# A nanobody against a DUF6985 protein: reading the interface swap by swap

A tyrosine projects from a helix of the DUF6985 domain-containing protein of Ruminococcus albus, offering both an aromatic face and a hydroxyl. Around it lies the site addressed here by a nanobody (VHH). All structures and binding effects described are computed predictions, plausible but unmeasured.

Target sequence: MSIVKKNYEYDGAWFGKEKVSFNGRVYEVDVQIDSDDEENIPDDAKEVLTDLLNNMENYSSKVAESILDYYNDRRDELGYSDEENPDYPEVNTAEEILDMVSLIGITVPD

Starting nanobody: QVQLQESGGGLVQPGGSLRLSCAASGLKFVISFMSWYRQAPGKERELVATTALAINFTQYADSVKGRFTISRDNAKNTVSLQMNSLKPEDTAVYYCNLFGLSSGVKYDYWGQGTQVTVSS

Structure prediction before any mutation:
Amino acid sequence: MSIVKKNYEYDGAWFGKEKVSFNGRVYEVDVQIDSDDEENIPDDAKEVLTDLLNNMENYSSKVAESILDYYNDRRDELGYSDEENPDYPEVNTAEEILDMVSLIGITVPD
Amino acid sequence: QVQLQESGGGLVQPGGSLRLSCAASGLKFVISFMSWYRQAPGKERELVATTALAINFTQYADSVKGRFTISRDNAKNTVSLQMNSLKPEDTAVYYCNLFGLSSGVKYDYWGQGTQVTVSS
Repeated sequence: MSIVKKNYEYDGAWFGKEKVSFNGRVYEVDVQIDSDDEENIPDDAKEVLTDLLNNMENYSSKVAESILDYYNDRRDELGYSDEENPDYPEVNTAEEILDMVSLIGITVPD
Repeated sequence: QVQLQESGGGLVQPGGSLRLSCAASGLKFVISFMSWYRQAPGKERELVATTALAINFTQYADSVKGRFTISRDNAKNTVSLQMNSLKPEDTAVYYCNLFGLSSGVKYDYWGQGTQVTVSS
């Protein structure tokens, strides 16, 4: 997979769309590549993005644990219950949270 | 360093609308969640709305459901809070919060706040 500059636009950063596999599904994600270089996408940024796009499945477990923790913390803060807030049920496993979310965006930092 | 800049606060009459924006810079995280909190005088800070930059994840406080919409702006890591049908009880300082996760480390950043006043 190669990152093609013509598929990106510069507006304070490089913006484009890419396809990535995560949790056994293919997503089209918005990509932001942070850079002051308005003429070219930096080669090291292309390498980081290529690695992420090719290896996102390897991050699924760690991402799921982080999302689960955040979801439950916010749910606790809001005082939700399953009966009163059926759209925001209690979620107890990484597998469950991975069924609830879709990957929508990737940022490559400087 | 991560920096958060809020904008869009002000004075509005009941039933009016405001749009708050929060721009994040210096992000270093695989997963970021951005939230709006508010604090009225003499009250505890409360979560209003939260969303994520990397995943489709959005939650609202019951008191604002159907009136407020949090949205991600694809440019410059910005989230916005569209506040419609404003009521006097929405009067508060609104804070942008970024919660980030990287390599097992949790990061929590706060903006300076923007005042929203709903008054006749």

Numbering runs sequentially along each chain, without an antibody scheme. The tyrosine is the target's Tyr70. Swapped residues always belong to the binder, and the partners they touch to the target. Each variant is compared with the current lead, initially the starting nanobody.

## 1. Ala54→Trp and Gln59→Trp

In CDR2, Ala54 pairs its backbone with target Ile104 and Gly105, while Gln59 rests on Tyr88. The double swap is predicted to be damaging. No reliable pose emerges; two bulky indoles may be more than this surface can accommodate.

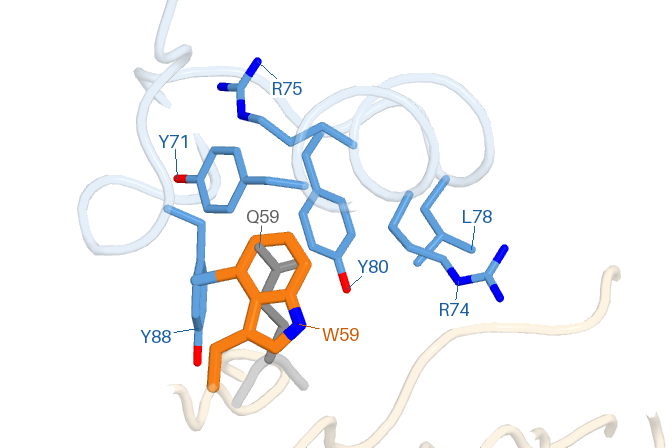
Gln59→Trp near target Tyr71, Tyr80 and Tyr88, with the old side chain gray, the new one orange and target residues blue. Dashes in these pictures mark polar contacts in a single prediction; the text follows the consensus of the predictions, so the two can differ.

## 2. Ser35→Thr and Thr50→Ile

Ser35 in CDR1 and Thr50 in CDR2 both hydrogen-bond to target Tyr70. Replacing them brings a predicted loss. Thr35 keeps its bond, whereas Ile50 only packs against Tyr70 and Arg74. Binder Asn56 also loses its contact with target Val101 and a bond to the Ser102 backbone, so the cost may lie partly in a disturbed CDR2.

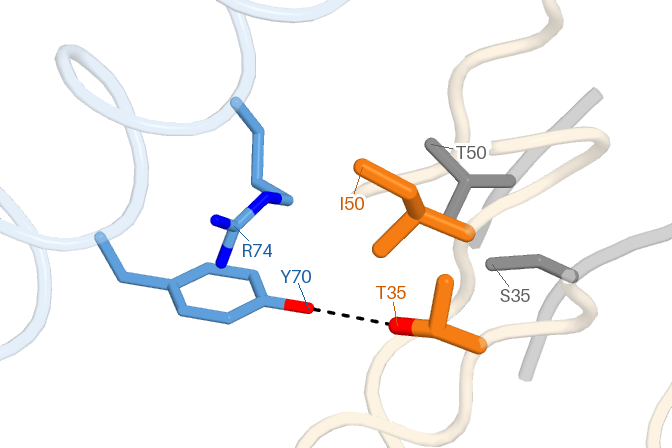
Thr50→Ile and Ser35→Thr beside target Tyr70 and Arg74.

## 3. Phe99→Asn

Phe99 in CDR3 lies against target Tyr70. The swap is predicted to be advantageous, and the variant becomes the lead. Asn99 merely grazes Tyr70 and Arg74, but binder Asn97 now hydrogen-bonds to target Arg74, and binder Phe57 reaches target Tyr88. A smaller, polar side chain probably lets its neighbors settle more favorably.

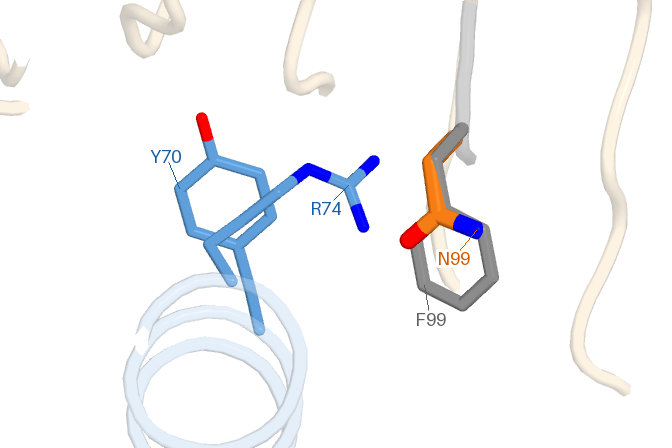
Phe99→Asn beside target Tyr70 and Arg74.

## 4. Lys28→Thr and Ala54→Asn

Lys28 in CDR1 brushes target Pro109, and Ala54 pairs with the backbone of Ile104 and Gly105. The result is a predicted loss. Thr28 packs on Pro109, and Asn54 bonds to both of alanine's partners. Although other contacts appear, those just gained by binder Phe57 and Asn97 vanish. Neither swap can be blamed alone.

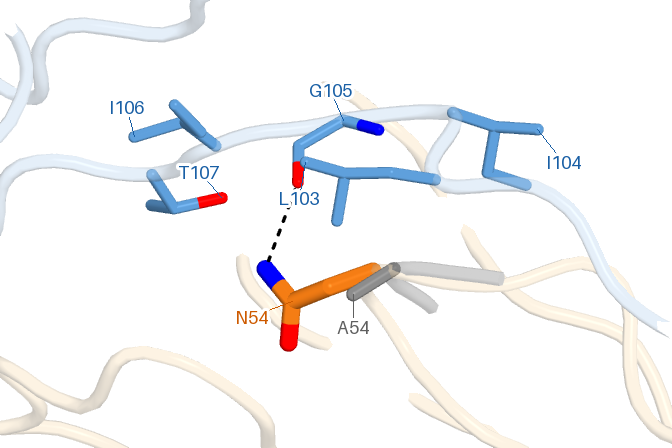
Ala54→Asn along the target segment from Leu103 to Thr107.

## 5. Thr50→Tyr, Ala54→Asn and Leu101→Ile

Thr50 bonds to target Tyr70 and touches Arg74, Ala54 makes its backbone pairing, and Leu101 in CDR3 rests on Ser66. Together the swaps give a predicted gain and a new lead.

The pose shifts. Tyr50 packs against Tyr70 and Arg74, while Ile101 stays on Ser66. Asn54 keeps the pairing, packs on Gly105 and Ile106, and hydrogen-bonds to Thr107. Binder Phe57 leaves target Tyr70 and Tyr88 for Ile67 and Val101. A broad ring against the helix and an amide along the strand plausibly both help, though the credit is shared.

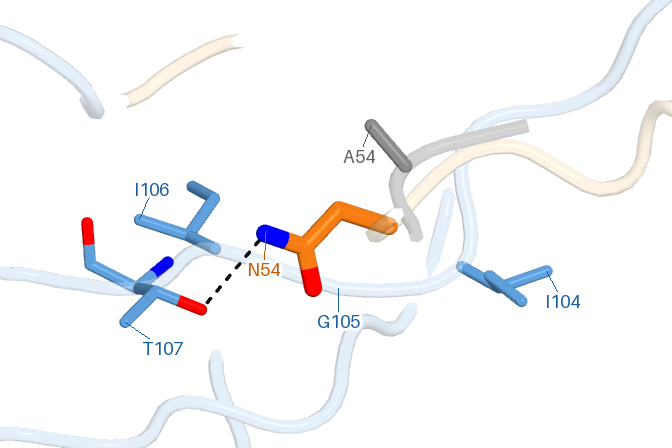
Ala54→Asn beside target Ile104, Gly105, Ile106 and Thr107.

## 6. Tyr50→Thr and Asn54→Tyr

Tyr50 covers target Tyr70 and Arg74, and Asn54 runs along the strand from Ile104 to Thr107. This variant is predicted to be severely damaging. The pose moves again, with Thr50 retaining only Arg74. Tyr54 still bonds to Thr107 but loses the backbone pairing with Gly105. Weakening the helix and strand contacts together may explain the size of the loss.

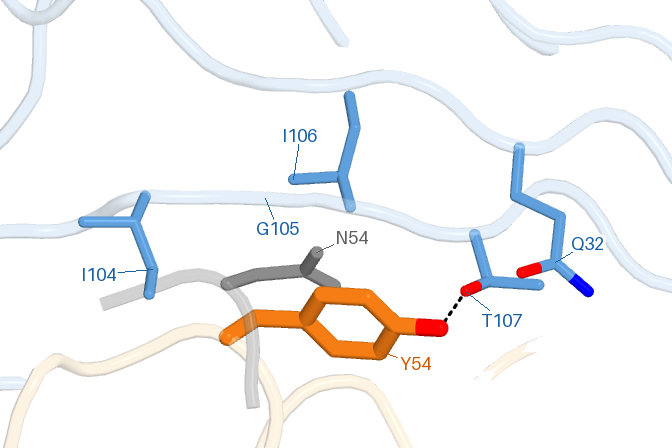
Asn54→Tyr near target Gln32 and the strand from Ile104 to Thr107.

## 7. Lys28→Thr and Ser103→Ala

Lys28 lightly touches target Pro109 and Asp110, while Ser103 in CDR3 has no stable partner. A predicted loss follows. Thr28 only skims Pro109, and Ala103 finds no partner either. Binder Asn54 trades its contacts with target Ile106 and Thr107 for a bond to the Gly105 backbone, possibly a poorer hold on the strand.

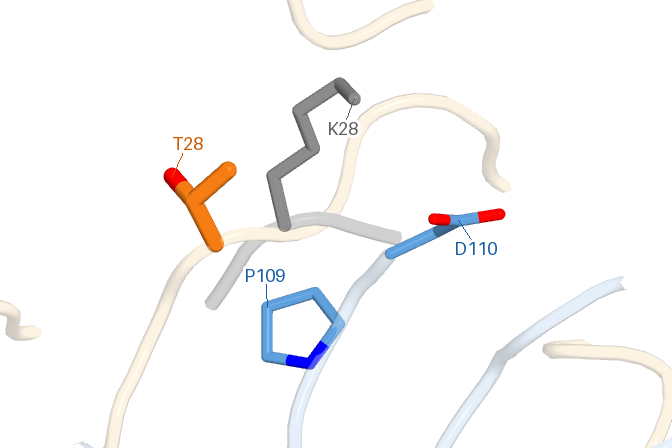
Lys28→Thr near target Pro109 and Asp110.

## 8. Lys28→Thr

Here Lys28, at the fringe of target Pro109 and Asp110, is changed alone. The single swap is predicted to be damaging. Thr28 packs on Pro109, yet binder Asn54 again loses target Ile106 and Thr107. A long, positive side chain probably suits this acidic neighborhood even without firm contacts. This swap could also account for the losses in variants 4 and 7.

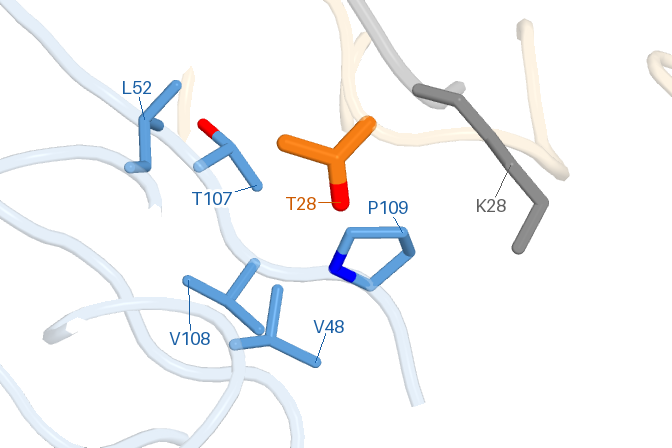
Lys28→Thr near target Thr107, Val108 and Pro109, with the old binder superimposed on the new pose.

## 9. Phe29→Arg, Ile31→Arg and Ser35→Arg

In CDR1, Phe29 has no lasting target contact, Ile31 packs on Val63, and Ser35 just reaches Tyr70. The predicted loss is large, and no dependable pose is found. Three long, charged side chains probably fit poorly against a largely nonpolar helix face, and may also disturb the nanobody's own packing.

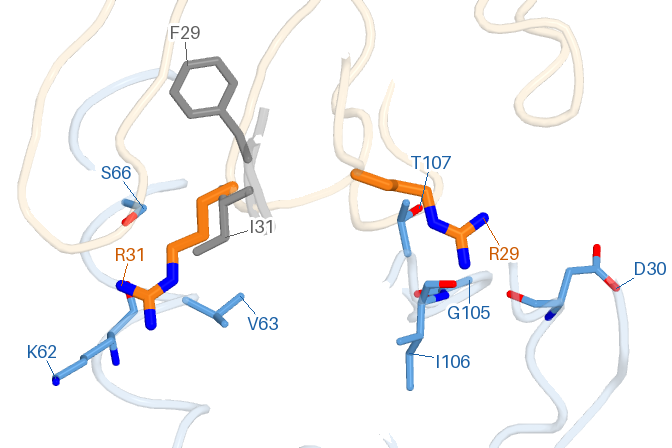
Ile31→Arg and Phe29→Arg near target Lys62, Val63 and Thr107, with the variant superimposed on the earlier design's pose.

## 10. Val30→Leu, Ile55→Leu and Asn56→Asp

Val30 in CDR1 makes no steady contact. In CDR2, Ile55 packs on target Ile67 and Val101, and Asn56 pairs with the Ser102 backbone while touching Ile104. The combination is predicted to be advantageous and takes the lead.

Leu30 reaches Leu52, Met56 and Val63, Leu55 sits against Ile67 and Leu103, and Asp56 preserves asparagine's contacts. Binder Ile31 gives up target Val63. Filling the hydrophobic patch with the longer Leu30 is an attractive explanation, though that swap is not isolated.

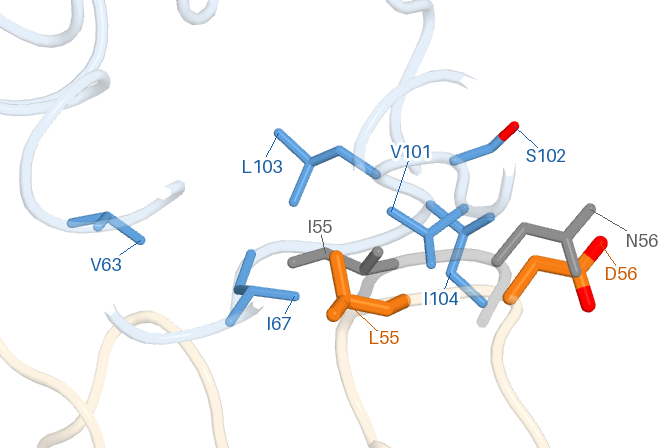
Ile55→Leu and Asn56→Asp among target Ile67, Val101, Ser102, Leu103 and Ile104.

## 11. Asn54→Ile and Leu55→Glu

Asn54 bonds to the backbone of target Ile104 and Gly105, and Leu55 nestles against Ile67 and Leu103. The pair is predicted to be strongly damaging. Ile54 moves onto Ile67, Val101 and Ser102, leaving Glu55 with only glancing contacts, and binder Asp56 loses its pairing with target Ser102. The loop appears to slip out of register, perhaps because a carboxylate is costly to bury where leucine sat.

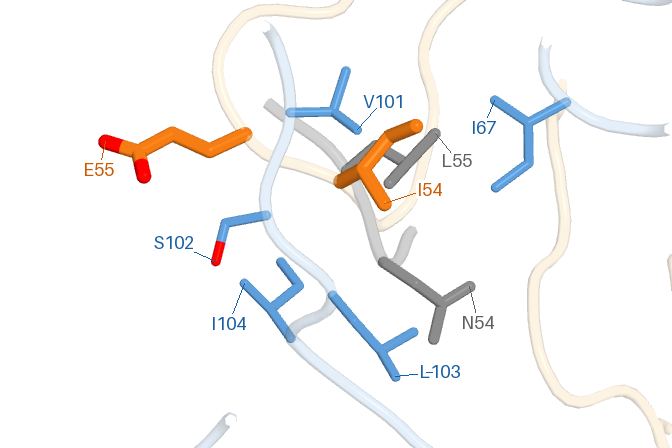
Asn54→Ile and Leu55→Glu near target Ile67 and Val101 to Ile104, with the old binder superimposed on the new pose.

## 12. Leu27→Arg and Lys106→Thr

Leu27 in CDR1 grazes target Pro109. Lys106 in CDR3 packs on Ser66 and forms a salt bridge with Asp69. These swaps yield a predicted gain and are carried forward. Arg27 lightly touches Asp110, Thr106 barely reaches Ser66, and binder Asp56 engages target Ser102 more closely. With the salt bridge gone, the contacts do not readily explain the gain, though positive charge near Asp110 may help.

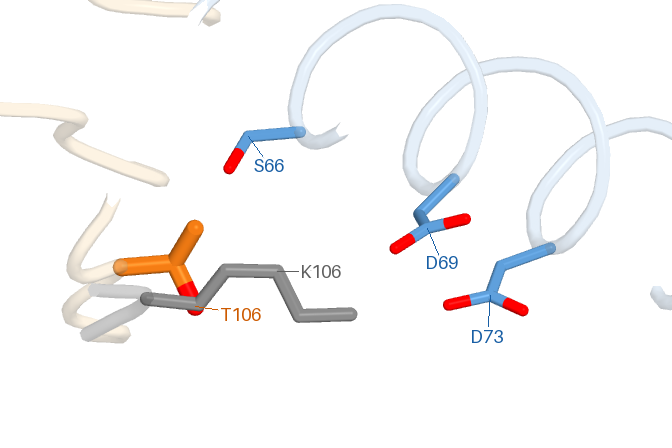
Lys106→Thr near target Ser66, Asp69 and Asp73.

## 13. Lys28→His and Asn54→Tyr

In the current lead, Lys28 forms a salt bridge with target Asp34 and contacts Asp110, while Asn54 pairs with the strand and bonds to Thr107. Changing both is predicted to be damaging. His28 hydrogen-bonds to Asp34 but loses the salt bridge and Asp110. Tyr54 keeps the pairing and adds a bond to Gln32. The extra contacts may not repay the loss of lysine's charge.

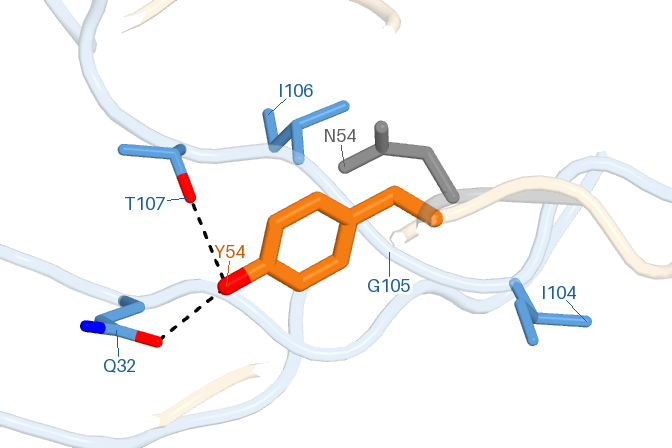
Asn54→Tyr beside target Gln32, Gly105, Ile106 and Thr107.

## 14. Leu30→Pro and Asn54→Asp

Leu30 packs on target Leu52 and Ile106 and pairs its backbone with Thr107, to which Asn54 also bonds. A heavy predicted loss results. Pro30 retains only Leu52, and Asp54 keeps its backbone pairing but releases Thr107. Proline lacks a backbone NH and aspartate lacks the amide's donor group, so both swaps plausibly loosen the same stretch of strand.

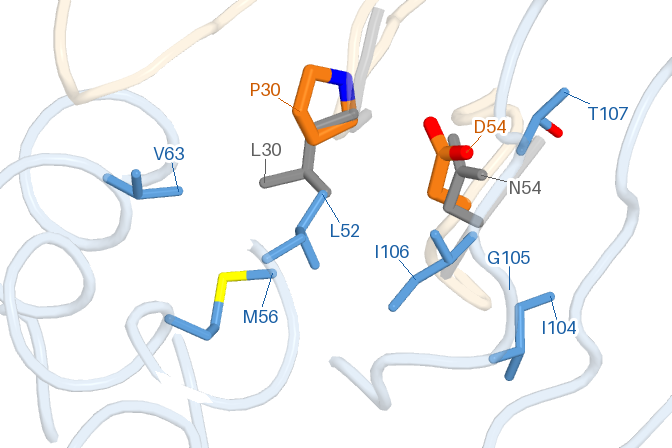
Asn54→Asp and Leu30→Pro near target Leu52, Ile106 and Thr107.

## 15. Ser103→Ala and Tyr107→Gly

In CDR3, Ser103 skims target Tyr59 and Val63, and Tyr107 has no steady partner. The variant is predicted to be advantageous and becomes the lead. Ala103 packs on Tyr59, while Gly107 makes no stable contact. Binder Lys28 gains a backbone pairing with target Asp110, although binder Gly104 loses its bond to target Ser66. A methyl group may suit the aromatic surface, or glycine may relax the loop.

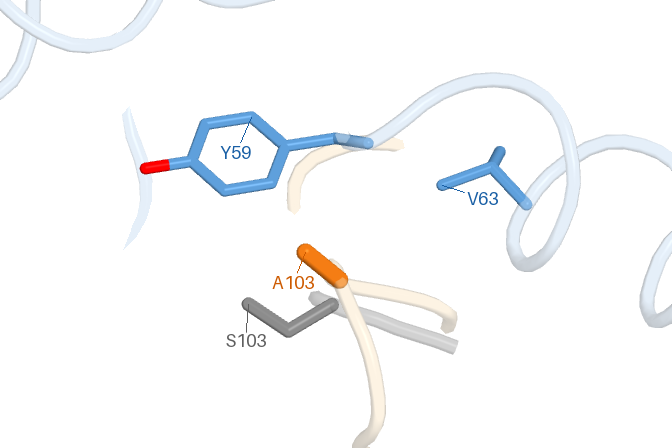
Ser103→Ala beside target Tyr59 and Val63.

## 16. Arg27→Leu, Asp56→Asn and Ile101→Leu

Arg27 brushes target Asp110, Asp56 pairs with Ser102 and touches Ile104, and Ile101 packs on Val63, Ser66 and Ile67. Restoring the three starting residues gives a predicted loss. Leu27 grazes Pro109, Asn56 loses Ile104, and Leu101 loses Val63. Binder Lys28 also forfeits its salt bridge to target Asp34 and its pairing with Asp110. Several modest losses probably add up.

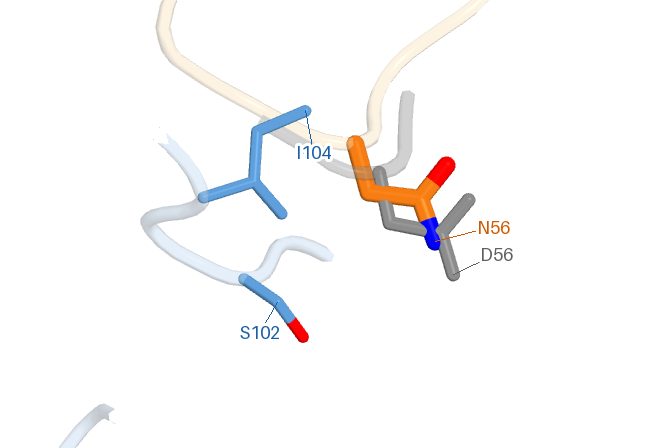
Asp56→Asn beside target Ser102 and Ile104.

## 17. Phe29→Leu, Phe33→Ser and Leu55→Tyr

Phe29 barely meets target Thr107 and Pro109, Phe33 in CDR1 spans Ile67 and Tyr70, and Leu55 packs on Ile67 and Leu103. The set is predicted to be damaging. Leu29 remains marginal, Ser33 keeps only Tyr70, and Tyr55 exchanges Leu103 for Val101. Binder Ile101 also loses target Ile67, suggesting that the hydrophobic cluster around that residue has thinned.

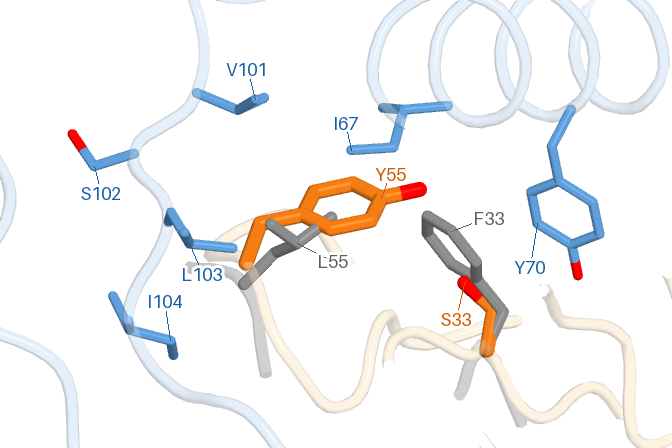
Leu55→Tyr and Phe33→Ser near target Ile67, Tyr70, Val101 and Leu103.

## What this target wants from a binder

The best design is variant 15, which combines the swaps of variants 3, 5, 10, 12 and 15. Its modelled interface is confident, and its predicted gain over the start is large.

Final nanobody: QVQLQESGGGLVQPGGSLRLSCAASGRKFLISFMSWYRQAPGKERELVAYTALNLDFTQYADSVKGRFTISRDNAKNTVSLQMNSLKPEDTAVYYCNLNGISAGVTGDYWGQGTQVTVSS

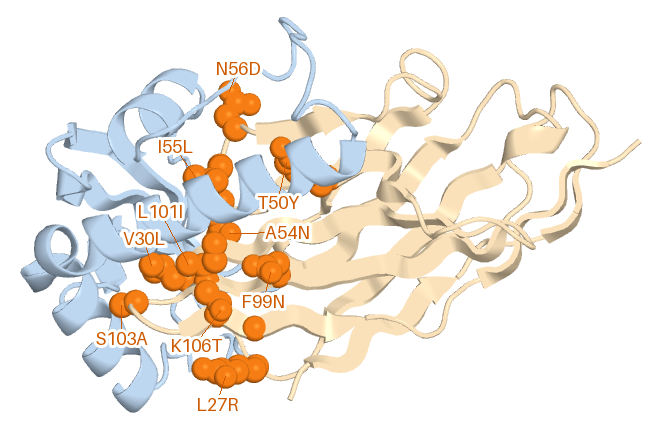
The whole final complex, with the target pale blue, the binder pale orange and side chains that differ from the start as orange spheres.

Around target Tyr70, the predictions favor aromatic binder residues at 33 and 50, with a small, polar asparagine at 99. The neighboring hydrophobic surface, including target Leu52, Val63, Ile67 and Leu103, is well served by binder Leu30, Leu55 and Ile101, with Ala103 against target Tyr59. From the framework, binder Tyr37 and Leu47 meet the helix at target Arg74, Glu77 and Leu78.

Along the target segment from Ser102 to Thr107, the predictions favor backbone pairing through binder positions 30, 54 and 56, with asparagine at 54 also bonding to Thr107. Near target Asp34 and Asp110, they favor lysine at 28 and, less certainly, arginine at 27.

They disfavor removing that lysine. They also count against proline at 30, glutamate at 55, serine at 33, bulky rings at 54 and arginines crowded against the helix, although each of these appears only alongside other swaps.